Researcher: The binder covers a helix, a neighbouring strand and the adjoining loops of an HMA domain-containing protein from Gammaproteobacteria.

The target sequence is: MIEFNVENMTCGHCAGVVNKAIVQLQSDARVEVDLVAMKIKVFSGLTSDEIIEALEEAGYPASEVKATCFSPQNSFHN

The starting binder, a nanobody, is: DVQLVESGGGLVQPGGSLRLSCAASGFTFSDYMEGWFRQAPGKEREFIGAINGNGYFLFYAVSEKGRFTISRDNSKNTLYLQMNSLRPEDTAVYYCAAWDDDGDEPGPDAYWGQGTLVTVSS

In silico complex, binder last:
Amino acid sequence: MIEFNVENMTCGHCAGVVNKAIVQLQSDARVEVDLVAMKIKVFSGLTSDEIIEALEEAGYPASEVKATCFSPQNSFHN
Amino acid sequence: DVQLVESGGGLVQPGGSLRLSCAASGFTFSDYMEGWFRQAPGKEREFIGAINGNGYFLFYAVSEKGRFTISRDNSKNTLYLQMNSLRPEDTAVYYCAAWDDDGDEPGPDAYWGQGTLVTVSS
């Protein structure tokens, strides 16, 4: 599962277009859409770059949501 | 003849959980989008979310995703709404609906259940 922020996805029709763009790449991909957060979760074998490109071609700029567990706290610095 | 029958409503305390069921008859899920709506007294009907005919497309329109989960059991021809961490503002009549699989919202020919009342009160 990969999660994305999707710009301009403000209505149910937009969610349908987003789903169709992904399903055209992999017909059994599962897509969960959160219209208020403008986020999607994609359950597929596709890479993040493949999904982003398809969404951008459909008119929906997207970016991957990174895992929240990453922490830079133990970084060494002067 | 298509019928949708909701059940599982009732009185629950804030912070509680309920699972609503929508038993469907007279159609197959593959032809229909199915979803949940709610209407509080004096308010407009609010769309909660829906799942498509093959179950691969699921979307939510309420702001507090994670408290509500839509699922479907095809062997029982039943749609579910799991509601957790309930609040007084969730008090409403909850409806299920079924409409054309490619639709993003119910049209004039949509099928509706009768509704089930959920009351969240201390």
């Amino acid at each position: 599962m990969i999660e994305f922020n999707v710009e301009n996805m403000t209505c149910g029709h937009c969610a349908g277009v987003v789903n169709k763009a992904i399903v055209q790449l992999q017909s059994d991909a599962r897509v969960e859409v959160d219209l208020v957060a403008m986020k999607i979760k994609v359950f597929s074998g596709l890479t993040s770059d493949e999904i982003i490109e398809a969404l951008e071609e459909a008119g929906y700029p997207a970016s991957e949501v990174k895992a929240t567990c990453f922490s830079p706290q133990n970084s060494f610095h002067n | 003849d298509v019928q949708l029958v909701e059940s599982g409503g009732g009185l629950v305390q804030p912070g509680g959980s309920l699972r609503l069921s929508c038993a469907a008859s007279g159609f197959t899920f593959s032809d229909y989008m199915e979803g949940w709506f709610r209407q509080a007294p004096g308010k407009e009907r609010e769309f909660i979310g829906a799942i498509n005919g093959n179950g691969y497309f699921l979307f939510y329109a309420v702001s507090e995703k994670g408290r509500f989960t839509i699922s479907r059991d095809n062997s029982k021809n039943t749609l579910y709404l799991q509601m957790n961490s309930l609040r007084p503002e969730d008090t409403a009549v909850y409806y299920c609906a079924a409409w054309d699989d490619d639709g993003d919202e119910p049209g004039p020919d949509a099928y509706w259940g009768q509704g089930t009342l959920v009351t969240v009160s201390s």

How do they meet?

Modeller: Every structure and outcome here comes from computation, with no affinity measured. Numbering is sequential along each chain. Binder residues Tyr56 and Leu58 in CDR2, with framework Tyr60, form backbone hydrogen bonds along target Val31, Val33 and Leu35. Binder Phe57 lies against the helix and Phe59 against the strand, while Asp104 in CDR3 reaches the helix at target Gly12 and His13. This design begins as the current lead.

Researcher: What happens with Tyr56 to Glu and Leu58 to Ile? The tyrosine rests against target Asp28 and Arg30, the leucine against target Glu32.

Modeller: The predicted effect is strongly negative, and no reliable pose emerges. Glutamate may be repelled by target Asp28, and branched isoleucine may fit differently, but their contributions cannot be separated.

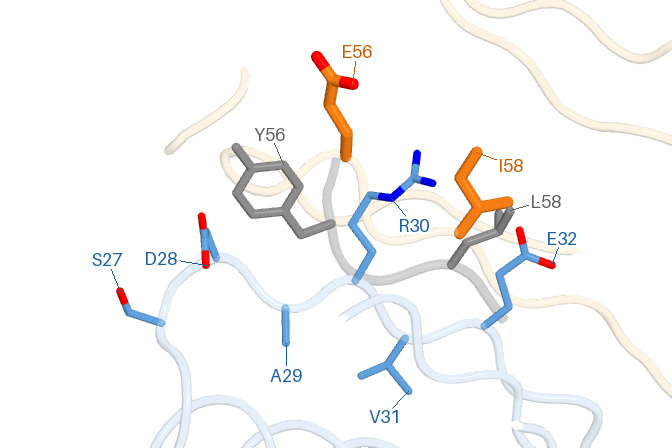
Tyr56 to Glu and Leu58 to Ile, overlaid on the earlier pose near target Asp28, Arg30 and Glu32, with old side chains gray, new ones orange and target residues blue. Here and below, any dashes link polar atoms that lie close in one sampled model; the text follows the consensus of the predictions, so the two can differ.

Researcher: And Phe57 to Leu with Leu58 to Arg? Phe57 covers target Ala15, Gly16 and Asn19, and Leu58 meets target Glu32.

Modeller: This pair has a large negative predicted effect. The binder has no dependable placement, perhaps because leucine cannot cover the helix's small residues as a flat ring does.

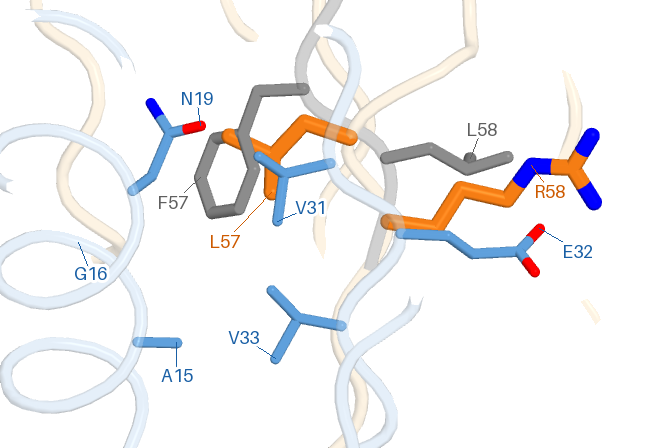
Phe57 to Leu and Leu58 to Arg, beside target Ala15, Gly16, Asn19 and Glu32.

Researcher: Suppose Leu58 to Arg, beside target Glu32, comes with Asp104 to Tyr. The aspartate touches target Gly12 and His13 and hydrogen-bonds to the latter's backbone.

Modeller: The predicted effect is positive, and this variant becomes the current lead. Arg58 keeps the backbone bonds and forms a salt bridge with target Glu32. Tyr104 gives up the hydrogen bond but extends its packing to target Gly16. Binder Phe57 also gains target Val31, and Phe59 gains target Gly12 and Ala15. Charge pairing and broader helix coverage may both help.

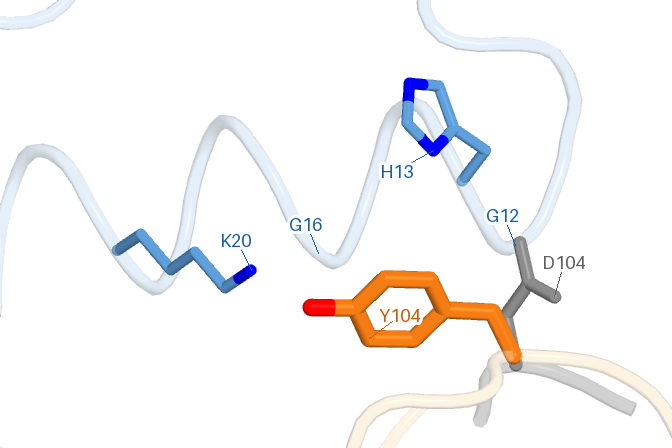
Asp104 to Tyr, with target Gly12, His13, Gly16 and Lys20.

Researcher: What about Tyr56 to Gln and Tyr104 to Phe? The first tyrosine contacts target Asp28 and Arg30, the second target Gly12, His13 and Gly16.

Modeller: Strongly negative in the prediction, with no trustworthy pose. Losing the ring at 56 or the hydroxyl at 104 could be responsible.

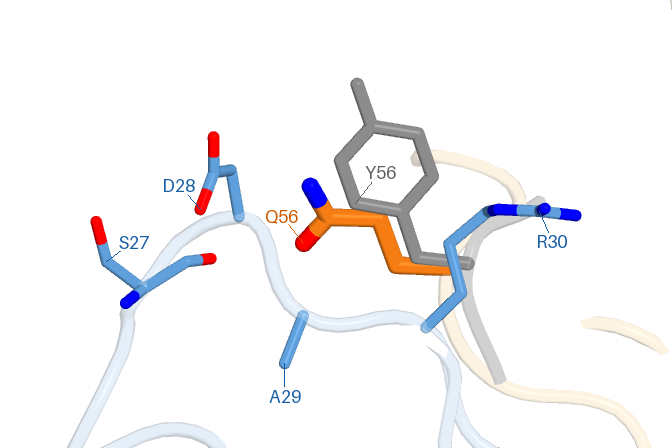
Tyr56 to Gln, near target Asp28 and Arg30.

Researcher: Take Tyr56 to Met and Phe57 to Met, replacing the rings against target Arg30 and the target helix.

Modeller: The predicted effect is negative by a wide margin, and the binder's position is uncertain. Methionine is hydrophobic but flexible, so ring shape may matter at one or both sites.

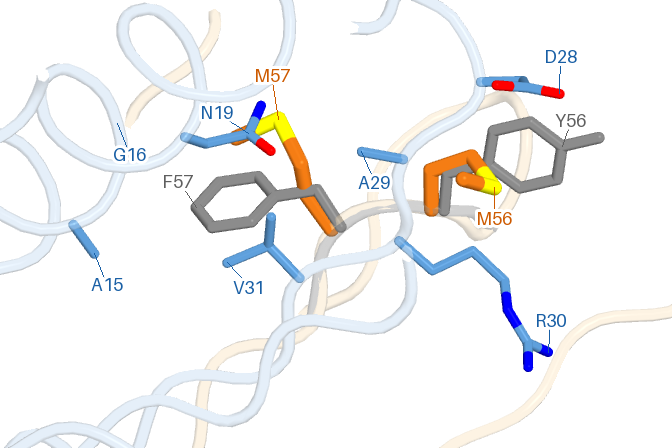
Tyr56 to Met and Phe57 to Met, overlaid on the earlier pose near target Gly16, Asn19 and Arg30.

Researcher: At those same contacts, how do Tyr56 to Gln and Phe57 to Tyr fare?

Modeller: Their predicted effect is heavily negative, leaving no convincing complex. Glutamine removes a ring, while the added hydroxyl at 57 may be hard to accommodate between helix and strand.

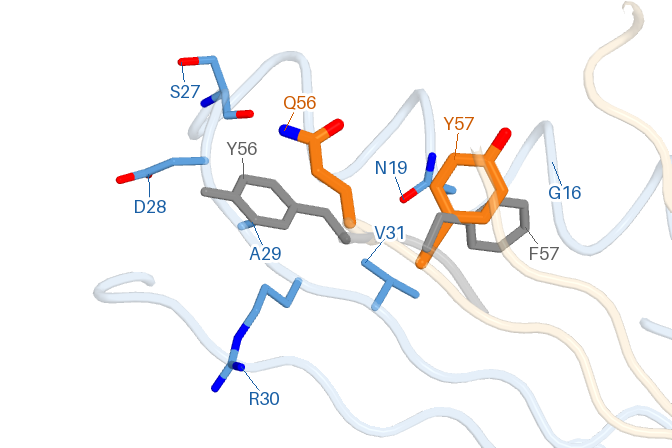
Tyr56 to Gln and Phe57 to Tyr, overlaid on the earlier pose near target Asn19, Arg30 and Val31.

Researcher: Consider Tyr56 to Trp, where the binder meets target Asp28 and Arg30, with Tyr104 to Thr, where it meets the helix.

Modeller: A large negative effect is predicted, without a settled pose. Threonine probably covers less helix than tyrosine, and tryptophan's bulk may add a cost.

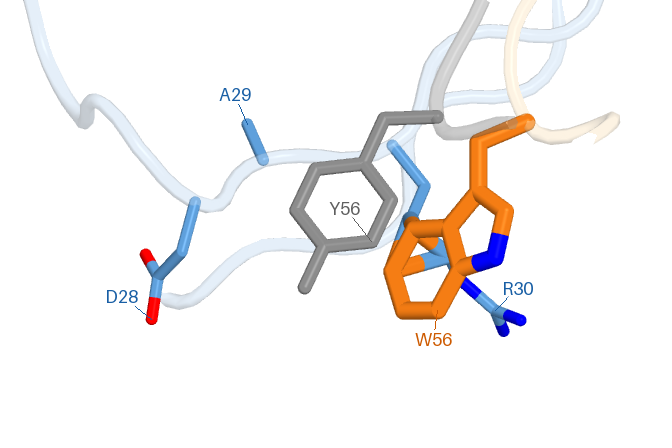
Tyr56 to Trp, beside target Asp28, Ala29 and Arg30.

Researcher: What of Tyr56 to Phe and Phe59 to Tyr? Tyr56 touches target Asp28 and Arg30, and Phe59 touches target Gly12, Ala15 and Val33.

Modeller: The predicted effect is negative. Phe56 keeps the same partners, and Tyr59 adds target Leu35, so the contacts don't explain the decline.

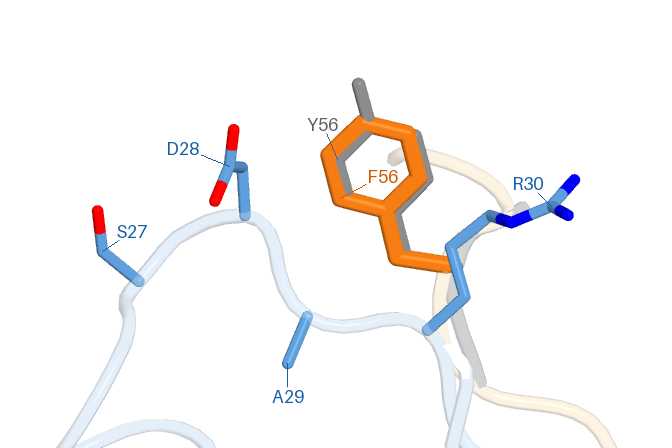
Tyr56 to Phe, near target Asp28 and Arg30.

Researcher: And Phe57 to Lys with Arg58 to His? Phe57 spans the helix and target Val31, while Arg58 pairs with target Glu32.

Modeller: The effect is predicted to be sharply negative, and no placement is reliable. Lysine puts a charge on a largely nonpolar patch, and the shorter, mostly neutral histidine is unlikely to preserve the salt bridge.

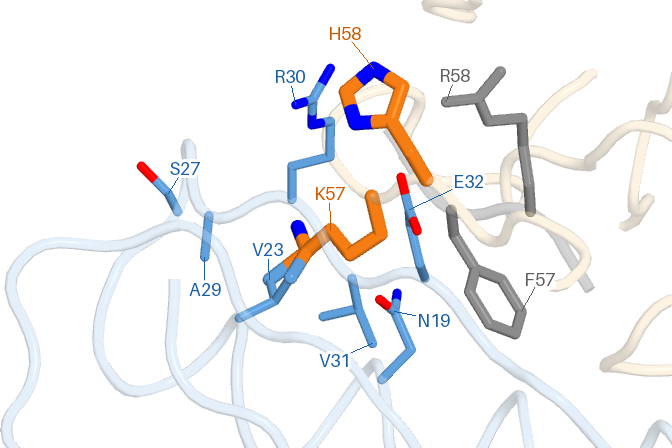
Phe57 to Lys and Arg58 to His, with target Asn19, Val31 and Glu32.

Researcher: How about Glu34 to Met and Tyr56 to His? Binder Glu34, in CDR1, has no persistent target contact; Tyr56 lies against target Asp28 and Arg30.

Modeller: Together they have a positive predicted effect, and both enter the current lead. His56 retains target Arg30 and the backbone bond to target Val31, but leaves Asp28. Met34 makes no lasting contact either. The contacts offer no clear explanation: the smaller ring may fit better, or methionine may help indirectly by supporting the binder's loops.

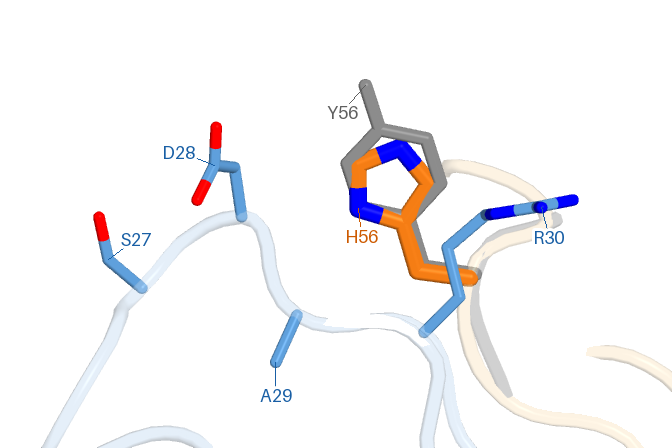
Tyr56 to His, beside target Asp28 and Arg30.

Researcher: From there, what do His56 to Ser and Tyr104 to His do? The old side chains rest on target Arg30 and the helix, respectively.

Modeller: Their predicted effect is strongly negative, with the pose unresolved. Both replacements are smaller and may leave too little packing surface.

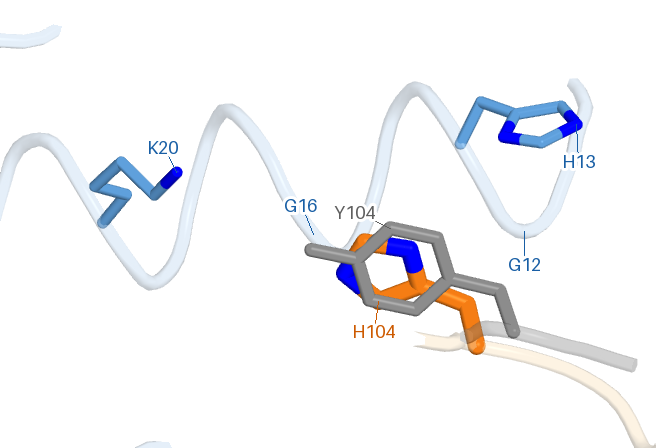
Tyr104 to His, with target Gly12, His13 and Gly16.

Researcher: Take Phe59 to Asp and Tyr104 to Ser. Both rings touch target Gly12, and Phe59 also reaches target Ala15 and Val33.

Modeller: The prediction shows a large negative effect and no credible arrangement. Two rings disappear, and burying aspartate against nonpolar residues is probably costly.

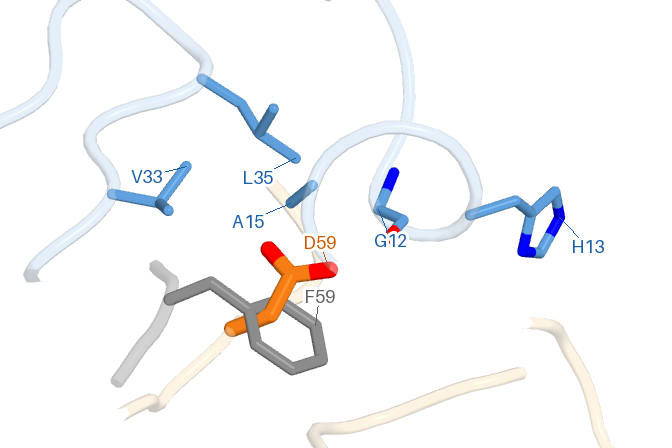
Phe59 to Asp, among target Gly12, Ala15, Val33 and Leu35.

Researcher: What about Arg58 to Phe with Tyr104 to Phe? Arg58 lies along target Glu32 and pairs with its charge; Tyr104 covers the helix.

Modeller: Here the predicted effect is very negative, and the binder cannot be placed with confidence. Phenylalanine cannot form the salt bridge, though the missing hydroxyl at 104 may also count.

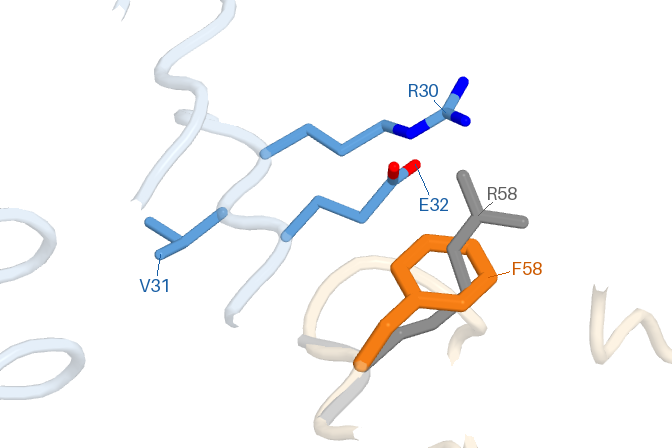
Arg58 to Phe, beside target Arg30, Val31 and Glu32.

Researcher: And Phe57 to His with Arg58 to Met, changing the ring over target Ala15 and Gly16 and the partner of target Glu32?

Modeller: A strongly negative predicted effect, with no dependable pose. Histidine may be too small or polar for that patch, and methionine offers the glutamate no opposite charge.

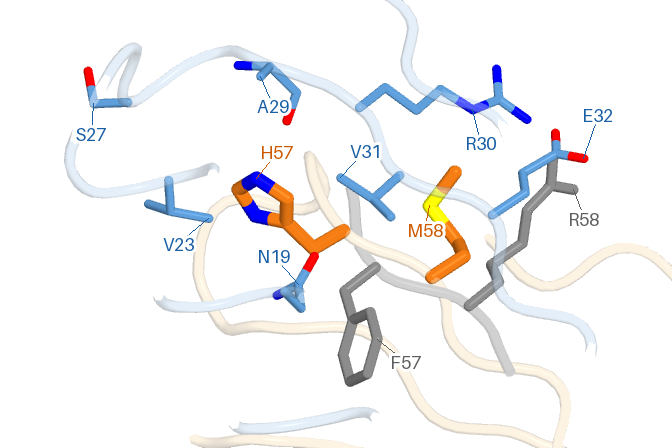
Phe57 to His and Arg58 to Met, near target Asn19, Val31 and Glu32.

Researcher: Consider His56 to Trp and Tyr104 to Asn. His56 touches target Arg30, and Tyr104 touches target Gly12, His13 and Gly16.

Modeller: The predicted effect is large and negative, although a pose remains. Trp56 contacts target Asp28 and Arg30; Asn104 hydrogen-bonds to target His13 but loses Gly16. Reduced helix coverage or the bulkier ring may outweigh the added contacts.

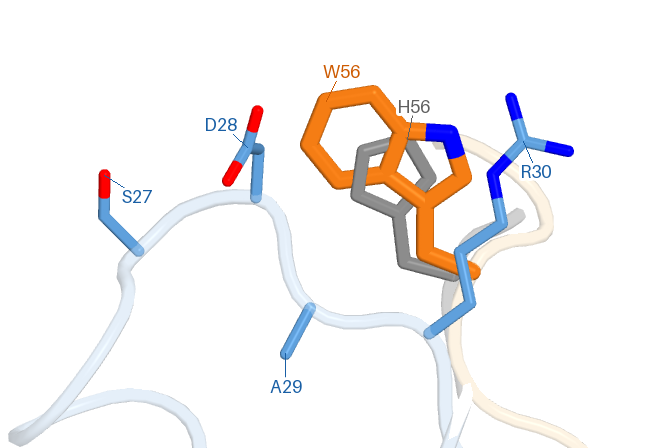
His56 to Trp, with target Asp28 and Arg30.

Researcher: What follows from His56 to Tyr and Arg58 to Trp, at the contacts with target Arg30 and Glu32?

Modeller: A steeply negative predicted effect, and no well-defined complex. Tyrosine at 56 is compatible with the earlier poses, so the likelier cause is bulky, uncharged tryptophan replacing the salt bridge.

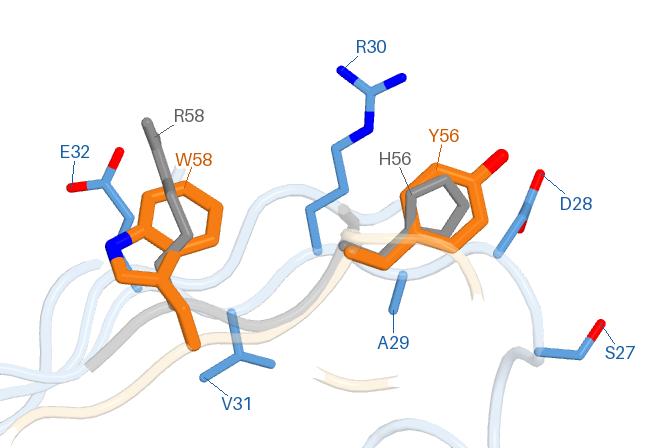
His56 to Tyr and Arg58 to Trp, beside target Asp28, Arg30 and Glu32.

Researcher: How do Phe59 to Met and Tyr104 to Arg compare? Phe59 meets target Gly12, Ala15 and Val33, next to Tyr104 on the helix.

Modeller: The predicted effect is about neutral, so the current lead stays. Met59 loses target Ala15 but keeps the other two. Arg104 still covers target Gly12, His13 and Gly16, though it approaches the like charge of target Lys20. These long side chains apparently supply enough packing in this combination.

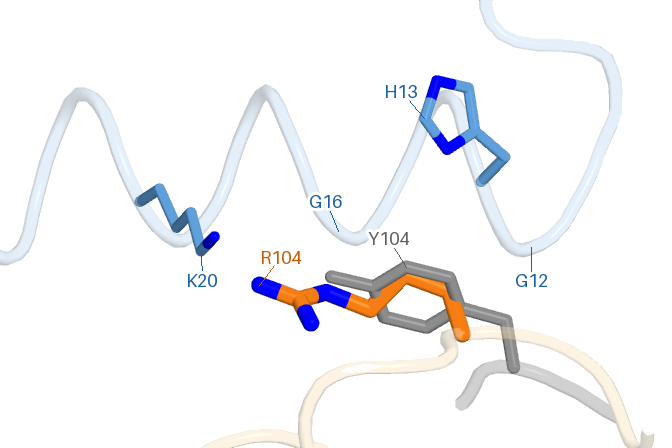
Tyr104 to Arg, with target Gly12, His13, Gly16 and Lys20.

Researcher: And Arg58 to Lys with Gly103 to Asn? Arg58 pairs with target Glu32, while binder Gly103 in CDR3 has no regular target contact.

Modeller: This variant's predicted effect is positive, making it the current lead. Lys58 preserves the backbone bonds, packing and salt bridge. Asn103 gains no stable contact, and binder Tyr60 stops touching target Glu32. Those contacts don't account for the gain; lysine may fit better, or asparagine may restrain CDR3.

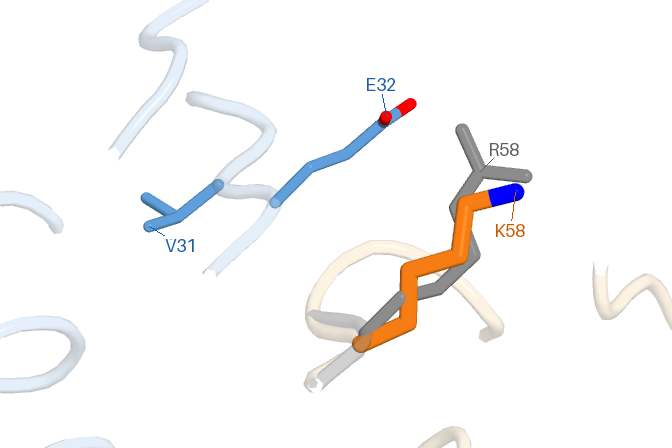
Arg58 to Lys, beside target Val31 and Glu32.

Researcher: What about Gly55 to Ala with Tyr104 to Arg? Gly55 in CDR2 only grazes target Arg30, and Tyr104 covers target Gly12, His13 and Gly16.

Modeller: The predicted effect is strongly negative. Ala55 has no sustained contact, and Arg104 misses target His13. Binder Lys58 loses its salt bridge to target Glu32, which binder Tyr60 touches again. Since arginine at 104 is tolerated alongside Met59, alanine may be distorting CDR2, but no variant isolates it.

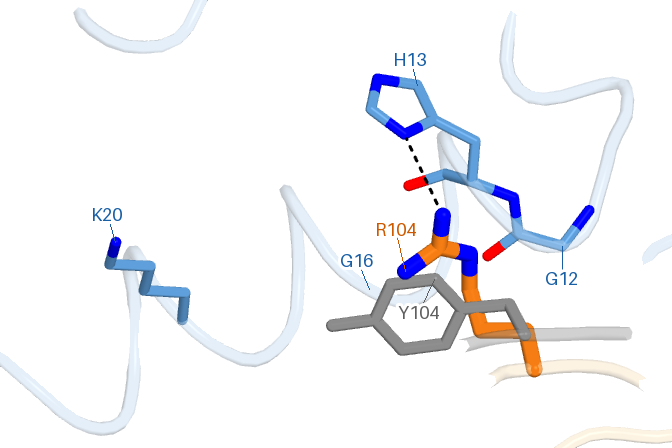
Tyr104 to Arg, near target Gly12, His13, Gly16 and Lys20.

Researcher: Which design comes out best overall?

Modeller: The one carrying Glu34 to Met, Tyr56 to His, Leu58 to Lys, Gly103 to Asn and Asp104 to Tyr. Against the start, the predicted effect is strongly positive, and the interface is modelled with confidence.

Its sequence is: DVQLVESGGGLVQPGGSLRLSCAASGFTFSDYMMGWFRQAPGKEREFIGAINGNGHFKFYAVSEKGRFTISRDNSKNTLYLQMNSLRPEDTAVYYCAAWDDDNYEPGPDAYWGQGTLVTVSS

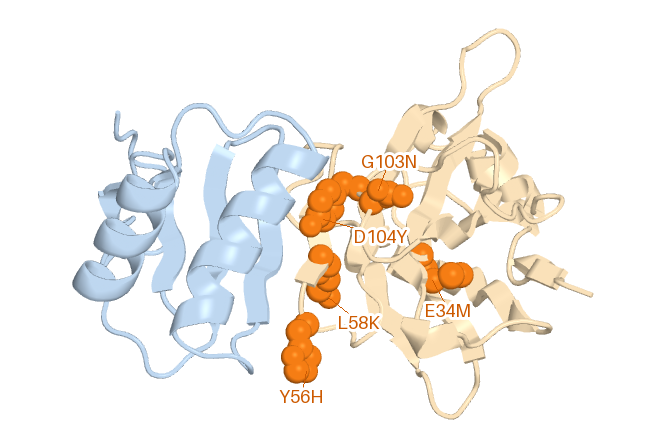
The whole final complex, with the target pale blue, the binder pale orange and side chains that differ from the start as orange spheres.

Researcher: What does this target want from a binder?

Modeller: The predictions favor backbone pairing from binder positions 56, 58 and 60 to target Val31, Val33 and Leu35, with binder Ser63 resting on target Val36. They favor a modest ring at 56, where histidine packs against and hydrogen-bonds to target Arg30 in the best design, and lysine or arginine at 58 opposite target Glu32. Over the helix's glycines and alanine, they favor broad side chains: phenylalanine at 57, a hydrophobic residue at 59 and tyrosine at 104, although Met59 with Arg104 does about as well.

They disfavor giving up the ring at 56, replacing Phe57, putting aromatics at 58 or a negative charge at 59, and shortening the side chain at 104. Gly55 is probably best kept. Because the replacements all come in pairs, each preference for a single position remains an inference.